# An antibody Fv against a SPOR domain-containing protein

The binder covers a mostly helical surface of a SPOR domain-containing protein from a Ktedonobacteraceae bacterium. One helix offers aromatic and aliphatic side chains and runs into a short loop, with several arginines nearby.

Target sequence: MKNTPEGRSHAKLPTIQQIRREHHLTSRVVAATANVEFRTEYLLEIGAFVDHADALKVLQALSTLTGEQYTLENVGGLCVATPNMKEEQHPRYS

Starting Fv: VH: EVQLVESGAEVKKPGSSVKVSCKASGGTSRILATTWVRQAPGQGLEWVGGFYRKTGTTNYAQKFQGRVTITADESTSTAYMELTSLTSEDTAVYYCAREDSYYFGYLHPWGQGTLVTVSS VL: DIQLTQSPSSLSASVGDRVTITCQASQDVYDMLNWYQQKPGKAPNLLIYDANKLQTGVPSRFRGSGSGTDFTFTISSLQPEDIATYYCQQSDSELITFGQGTRLEIK

Computed backbone of the complex, before any changes:
Amino acid sequence: MKNTPEGRSHAKLPTIQQIRREHHLTSRVVAATANVEFRTEYLLEIGAFVDHADALKVLQALSTLTGEQYTLENVGGLCVATPNMKEEQHPRYS
Amino acid sequence: EVQLVESGAEVKKPGSSVKVSCKASGGTSRILATTWVRQAPGQGLEWVGGFYRKTGTTNYAQKFQGRVTITADESTSTAYMELTSLTSEDTAVYYCAREDSYYFGYLHPWGQGTLVTVSS
Amino acid sequence: DIQLTQSPSSLSASVGDRVTITCQASQDVYDMLNWYQQKPGKAPNLLIYDANKLQTGVPSRFRGSGSGTDFTFTISSLQPEDIATYYCQQSDSELITFGQGTRLEIK
């Protein structure tokens, strides 16, 4: 069972970069498939804060492109803003 | 503001290895990534590789793959770059630079640079 | 890999001149293109990020523009302290690429 437990080491879960490299996918293809700006996919891959809705779009795109199910619980190294996060704690989005 | 201080200049023989350090101070919780860039005398900037703290991911330029190892010690806020099998073409100033947690995609600030001289 | 080609490789200009440097990317880099100044014997210093945004403390005579593959860096009125080599740079999640540099001299 693939899950992303809170506070667990990301070494146990694959990162977006690892998954897409194994499937010969570029970050540009993933961003295009997710219908997000390239910067958004870039931010999610490097572990910067990304809006919850955008993170779900990228993970759905990755799932579609690979034929596997990827979620916030089974992908490592993500830093996703919750819907209720206060703005001062949320990465700057315009 | 984050400040980056690198280790001192080194003189090495061909075939040996060098390990350059980069110590961060002043707001280190905002460091997302540490990047290494080198510059041979009279030449341009050449990316060596980098380490993303949150993902634990390292990326290396193809040219250095197999010869470079980039690591970090969170307890001392120090990053390291080790380059092996040195030749005279590796003579350069080696810079570390940081990527900030809030302002991504560019390198700021930079360390002062570490001159590594490889001479036969 | 993405390549960045700067033009010209070097130039000389007089104080007060308008200086223009271009950077062409081999692939679409969107607005994720930065400009650095490196004075002799010093580390590079960020001037412009995200194609056209001025870093804090950078004089307003420096400007950047462009998106996609074609980018321009301009100094509206060259000053003596602007003697430096200028670099464009792009990042993606895997690679960082620098242009080859443009050496600017004052006549």

All structures and outcomes here are computed predictions, untested by experiment. Binder residues carry H: (heavy chain) or L: (light chain), and target residues have no prefix. Numbering is sequential along each chain and follows no antibody scheme. Each mutant is compared with its parent, the best design up to that point.

## CDR-H2, CDR-H3 and CDR-L3 along the F38–I46 helix

The first mutant changes Y to N at position H:52, in CDR-H2, and is predicted to associate with the target more readily than the starting design. The tyrosine rests against I46, whereas asparagine hydrogen bonds to that residue's backbone. Backbone groups at a helix end often lack partners, which may be why a short amide suits this spot. Elsewhere, H:N59 gains a hydrogen bond to Q17, and L:E94 loses its packing against R20. This mutant becomes the parent.

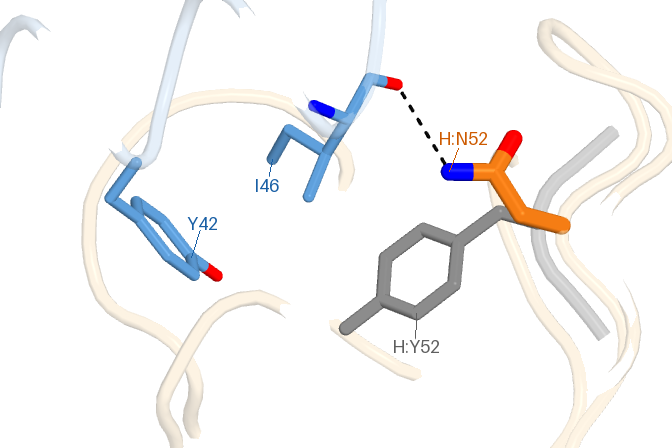
Y to N at position H:52 beside Y42 and I46, with the old side chain gray, the new one orange and target residues blue. In every panel, a dashed line is a polar contact in that particular model; the text goes by what most predictions agree on, which may be fewer bonds.

For D to F at position L:92, in CDR-L3, the predicted verdict is greatly reduced binding. The aspartate only grazes R28, F38 and Y42, and the mutant cannot be placed on the target with confidence, so there are no new contacts to explain the result. A large ring may fit poorly here, or the negative charge near R28 may matter. L:D92 stays.

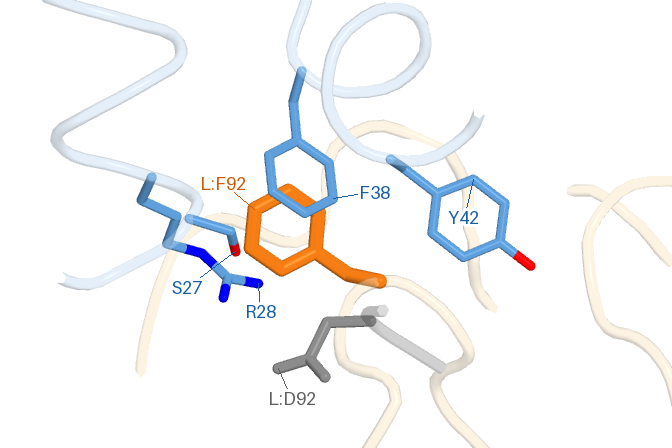
D to F at position L:92, laid onto the parent's pose, with S27, R28, F38 and Y42.

Modelling suggests that F to P at position H:104, in CDR-H3, enhances recognition of the target. In the parent, the phenylalanine lies against S94 at the end of the target chain. Proline instead nestles against L43, I46 and A48, the pose shifts, and L:Q27 gains a hydrogen bond to R28. The compact ring plausibly fits this hydrophobic patch while stiffening the loop. The mutation is carried forward.

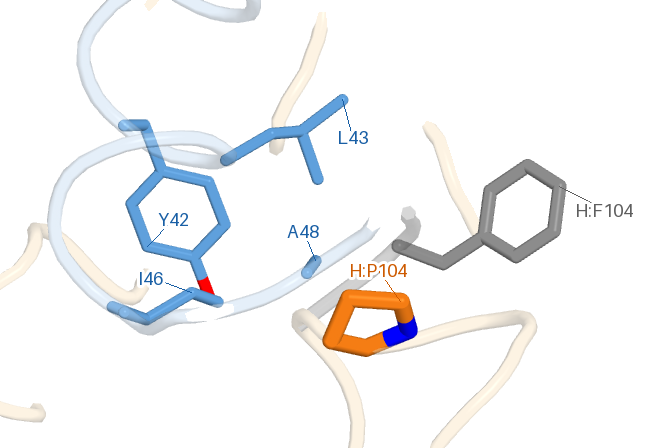
F to P at position H:104, with the old binder laid onto the new pose, near Y42, L43, I46 and A48.

Changing S to P at position L:93 likely makes a better binder than the parent. Serine hydrogen bonds to R20 and E45. Proline gives up those bonds, stays against E45 and adds packing with S27 and Y42. Around it, L:S91 meets Y42, L:D92 forms a salt bridge with R28, and L:E94 no longer sits close to the like charge of E45, although L:Q27 and L:Y30 lose their hydrogen bonds to R28. Proline may hold CDR-L3 in a shape that serves its neighbors. It joins the parent.

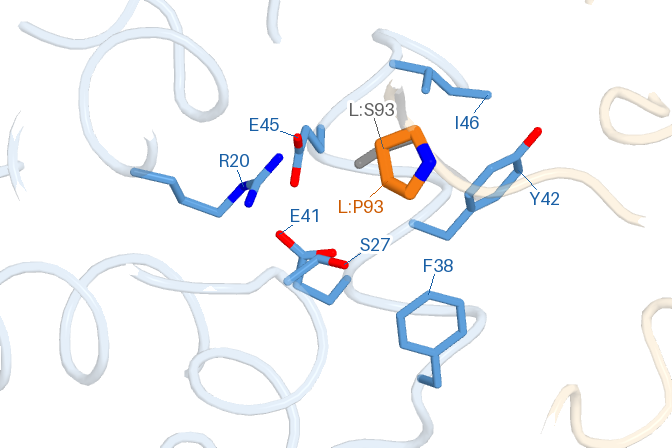
S to P at position L:93 among R20, S27, Y42 and E45.

The next mutant combines K to Y at position H:54, D to A at position L:31 and D to W at position L:50, and is expected to strongly disfavor complex formation. H:Y54 settles against G47, which the lysine only brushes. Both aspartates lose their salt bridges to R39: L:A31 has no lasting contact, and L:W50 lies against the arginine. Stripping R39 of these acidic partners is a plausible cause, but the mutant isolates none of its changes. The parent is retained.

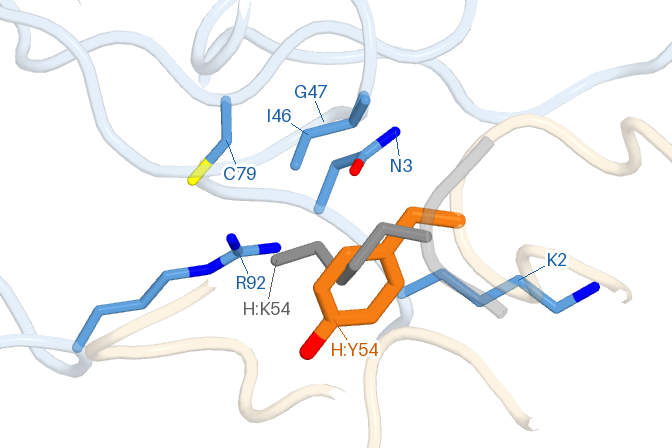
K to Y at position H:54, with target residues including I46, G47 and C79.

With N to L at position H:52, the computed result is a loss in affinity. Leucine is about the size of asparagine and still touches I46, but its side chain cannot hydrogen bond to the backbone. H:T55 also loses its packing with I46. Since tyrosine and leucine both offer packing here and both trail asparagine, the hydrogen bond is probably what counts. H:N52 stays.

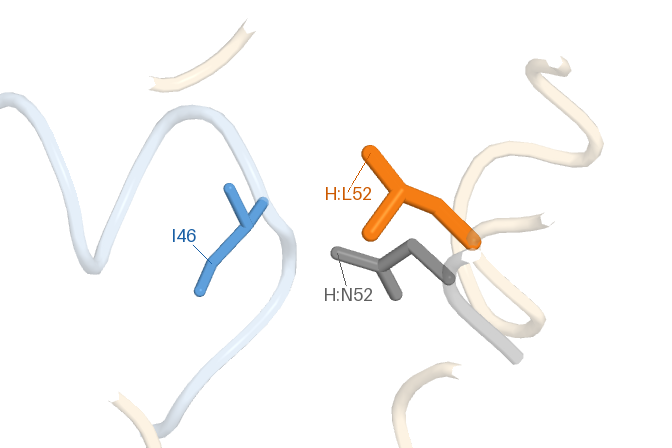
N to L at position H:52 next to I46.

## CDR-H3 over Y42 and L43

The mutant with G to L at position H:105 is predicted to associate less readily than the parent. Glycine scarcely reaches Y42, while leucine contacts R39, Y42 and L43. New contacts also appear from H:L32 to G47, H:K54 to G77 and H:Y103 to R39. However, the hydrogen bond from H:E99 to Y42 disappears, along with the packing of L:S91 on Y42 and L:M32 on R39. The added bulk seems to displace interactions worth more than those it brings, and glycine is kept.

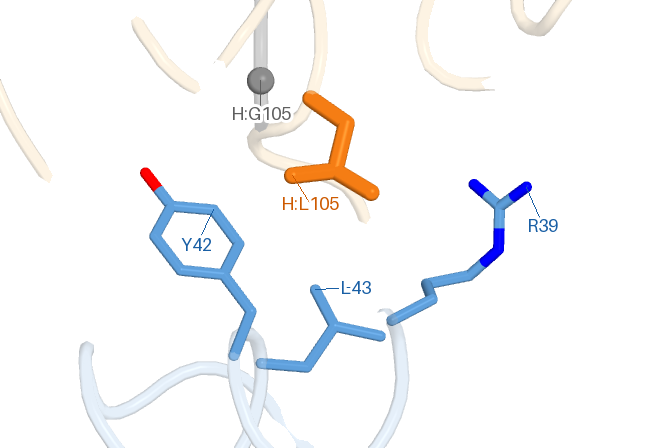
G to L at position H:105 with R39, Y42 and L43.

The modelled verdict on P to M at position H:104 is reduced binding. Proline sits against L43 and I46, whereas methionine merely skims R39 and Y42. Methionine and phenylalanine are both hydrophobic, so proline's advantage probably lies in its shape or its restraint of the backbone. The parent keeps H:P104.

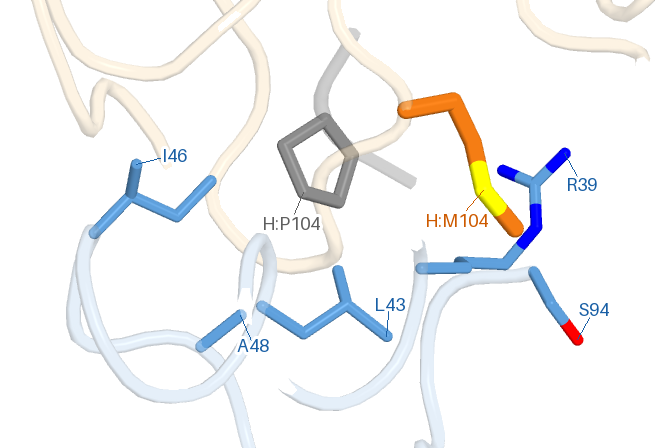
P to M at position H:104 with R39, L43, I46, A48 and S94.

## The light chain and the target's arginines

Predictions suggest that Y to R at position L:30, S to N at position L:91 and D to E at position L:92 together severely hinder recognition. L:R30 keeps the contact with F38 but brings a positive charge close to R28, and L:N91 largely loses the packing with Y42. L:E92 pairs with R20 instead of R28, while L:E94 loses its bridge to R20 and L:D28 gains one to R28. Repulsion, looser packing and rearranged ion pairs could each contribute. None of these mutations is kept.

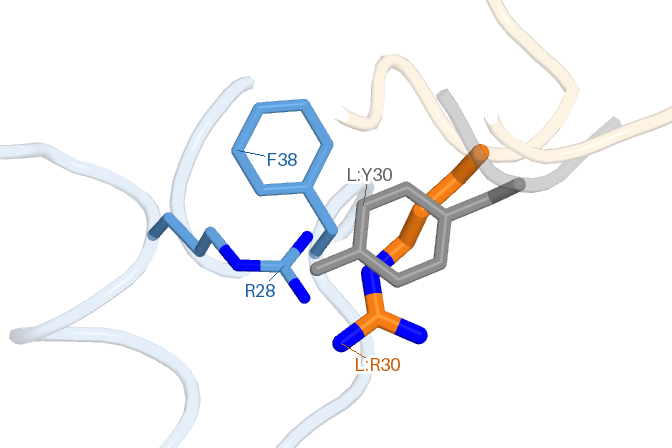
Y to R at position L:30 beside R28 and F38.

Changing D to S at position L:50, in CDR-L2, gives a binder likely on par with the parent. A hydrogen bond to R39 replaces the salt bridge. The charge at this position therefore appears dispensable, perhaps because L:D31 still pairs with the same arginine. The parent is unchanged.

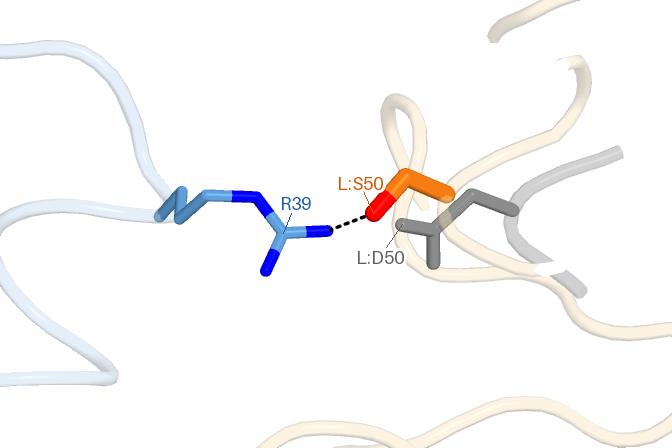
D to S at position L:50 beside R39.

Together, T to D at position H:57, D to Y at position L:50 and E to D at position L:94 likely favor complex formation. Where threonine hardly meets T15 and Q17, H:D57 packs against both and hydrogen bonds to T15 and Q18. L:Y50 trades the salt bridge for packing against R39, a common arrangement for an aromatic ring and an arginine. The shorter L:D94 keeps the bridges to R20 and R21, though it loses packing with Q17 and R21 and sits near the like charge of E45.

Further contacts form from H:P104 to Y42, L:D92 to S27 and the L:P93 backbone to Q17. The polar contacts of H:D57 may help, but the gain cannot be assigned to any one mutation. All three pass into the parent.

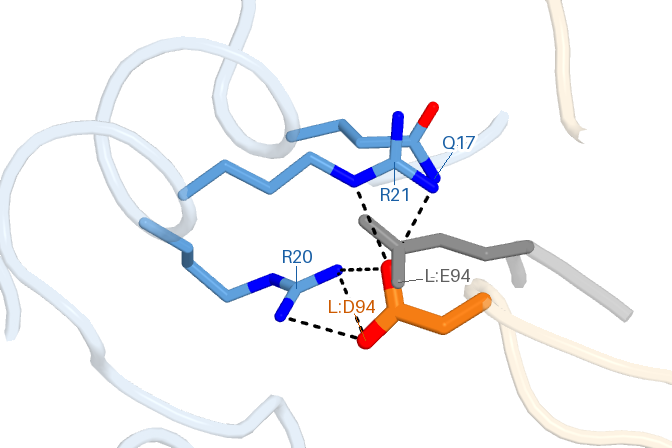
E to D at position L:94 with Q17, R20 and R21.

## The CDR3 loops around Y42 and R20

The mutant with G to T at position H:105, Q to H at position L:55 and S to P at position L:91 shows a predicted loss in affinity. H:T105 presses against Y42, while L:P91 only grazes it and H:P104 loses its packing there. Neither residue at L:55 contacts the target consistently. The L:P93 backbone gains a hydrogen bond to R21, but contacts from L:Y30 to R28 and L:D92 to S27 are lost. As with leucine, a side chain at H:105 may crowd the other partners of Y42, though here the effect is not isolated. The parent stands.

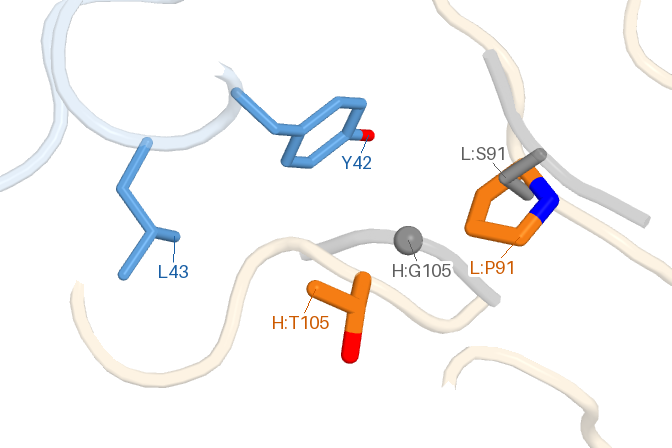
S to P at position L:91 and G to T at position H:105, with Y42 and L43.

With L to I at position H:32, E to S at position H:99 and D to L at position L:94, the binder is expected to associate far less readily than the parent. H:I32 extends its contact from I46 to G47 and A48. H:S99 loses the hydrogen bond to Y42, and L:L94 rests on Q17 with no charge to offer R20 and R21. The pose shifts, and contacts from H:P104 to A48, L:D92 to S27 and L:P93 to Q17 go too. The lost polar interactions probably outweigh the added packing, though their shares are unknown. The mutant is set aside.

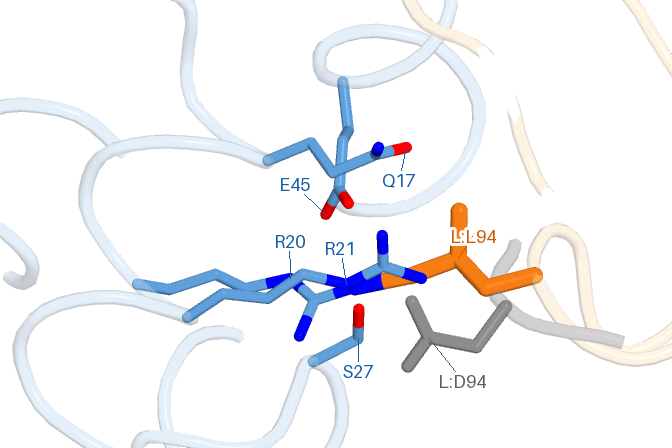
D to L at position L:94, with the old binder laid onto the new pose, near Q17, R20, R21 and E45.

## The flanks at G47 and F38

For K to V at position H:54, the computed verdict is essentially unchanged binding. Lysine and valine both lie against G47, which suggests that this contact needs neither a long side chain nor a positive charge. The parent keeps H:K54.

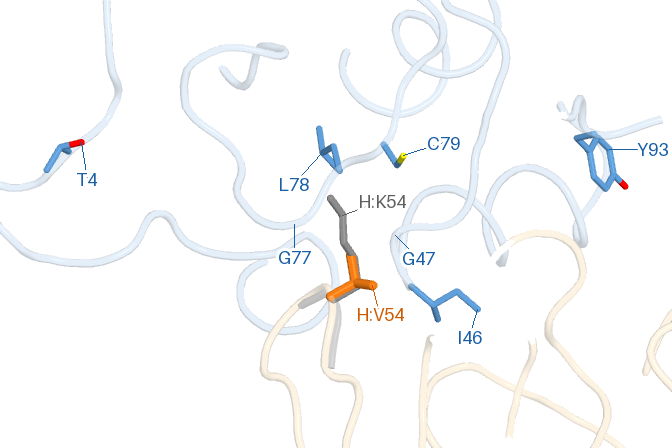
K to V at position H:54, with target residues including I46, G47, G77 and C79.

Modelling suggests that L to P at position H:32, Y to L at position L:30 and D to L at position L:31 jointly hinder recognition. H:P32 loses touch with I46, L:L30 holds F38 but not R28, and L:L31 gives up the salt bridge to R39. CDR-H3 picks up contacts with R39 through H:Y102, H:Y103 and H:P104, but H:P104 leaves I46 and A48, and H:N59 loses its hydrogen bond to Q17. Both mutants lacking L:D31 fall behind their parents, which hints at a role for that acid without proving it. These mutations are dropped.

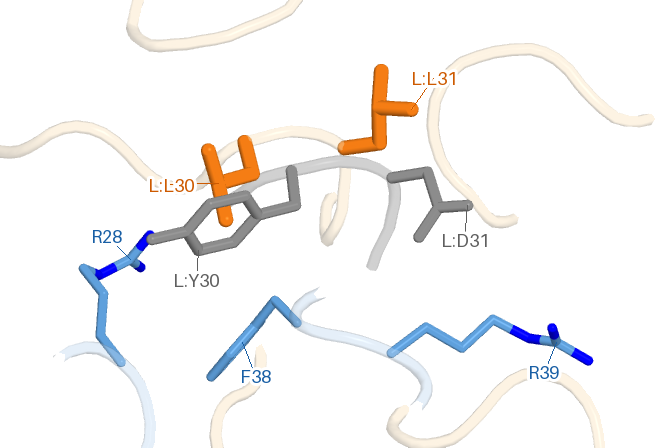
Y to L at position L:30 and D to L at position L:31, with R28, F38 and R39.

## The whole interface

The best design differs from the start by H:N52, H:D57, H:P104, L:Y50, L:P93 and L:D94. It is predicted to bind far better than the starting Fv, and its interface is modelled with confidence.

Final Fv: VH: EVQLVESGAEVKKPGSSVKVSCKASGGTSRILATTWVRQAPGQGLEWVGGFNRKTGDTNYAQKFQGRVTITADESTSTAYMELTSLTSEDTAVYYCAREDSYYPGYLHPWGQGTLVTVSS VL: DIQLTQSPSSLSASVGDRVTITCQASQDVYDMLNWYQQKPGKAPNLLIYYANKLQTGVPSRFRGSGSGTDFTFTISSLQPEDIATYYCQQSDPDLITFGQGTRLEIK

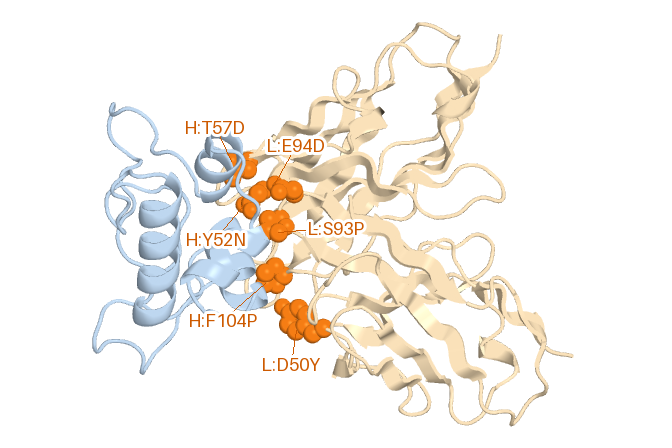
The final complex, with the target pale blue, the binder pale orange and the side chains that differ from the start as orange spheres.

Along the F38–I46 helix, the predictions favor compact residues with a specific fit. Single mutations support asparagine at H:52 for the I46 backbone, proline at H:104 for the patch formed by L43, I46 and A48, and proline at L:93 against S27, Y42 and E45. They also favor glycine at H:105, which appears to leave room for H:E99 and L:S91 to reach Y42.

Around that core, the favored design meets the arginines with acids: L:D31 for R39, L:D92 for R28, and L:D94 for R20 and R21. It also sets L:Y30 against R28 and F38, and H:D57 against T15, Q17 and Q18. These preferences rest mostly on combined mutations and are less certain. H:54 and L:50 appear more tolerant, each giving up its charge with little predicted effect.

The predictions argue against hydrophobic replacements at H:52, large side chains at H:104 or H:105, and phenylalanine at L:92. More tentatively, they disfavor a positive charge beside R28 and trading away the polar contacts of L:D31, L:D94 or H:E99, even when new packing appears in return.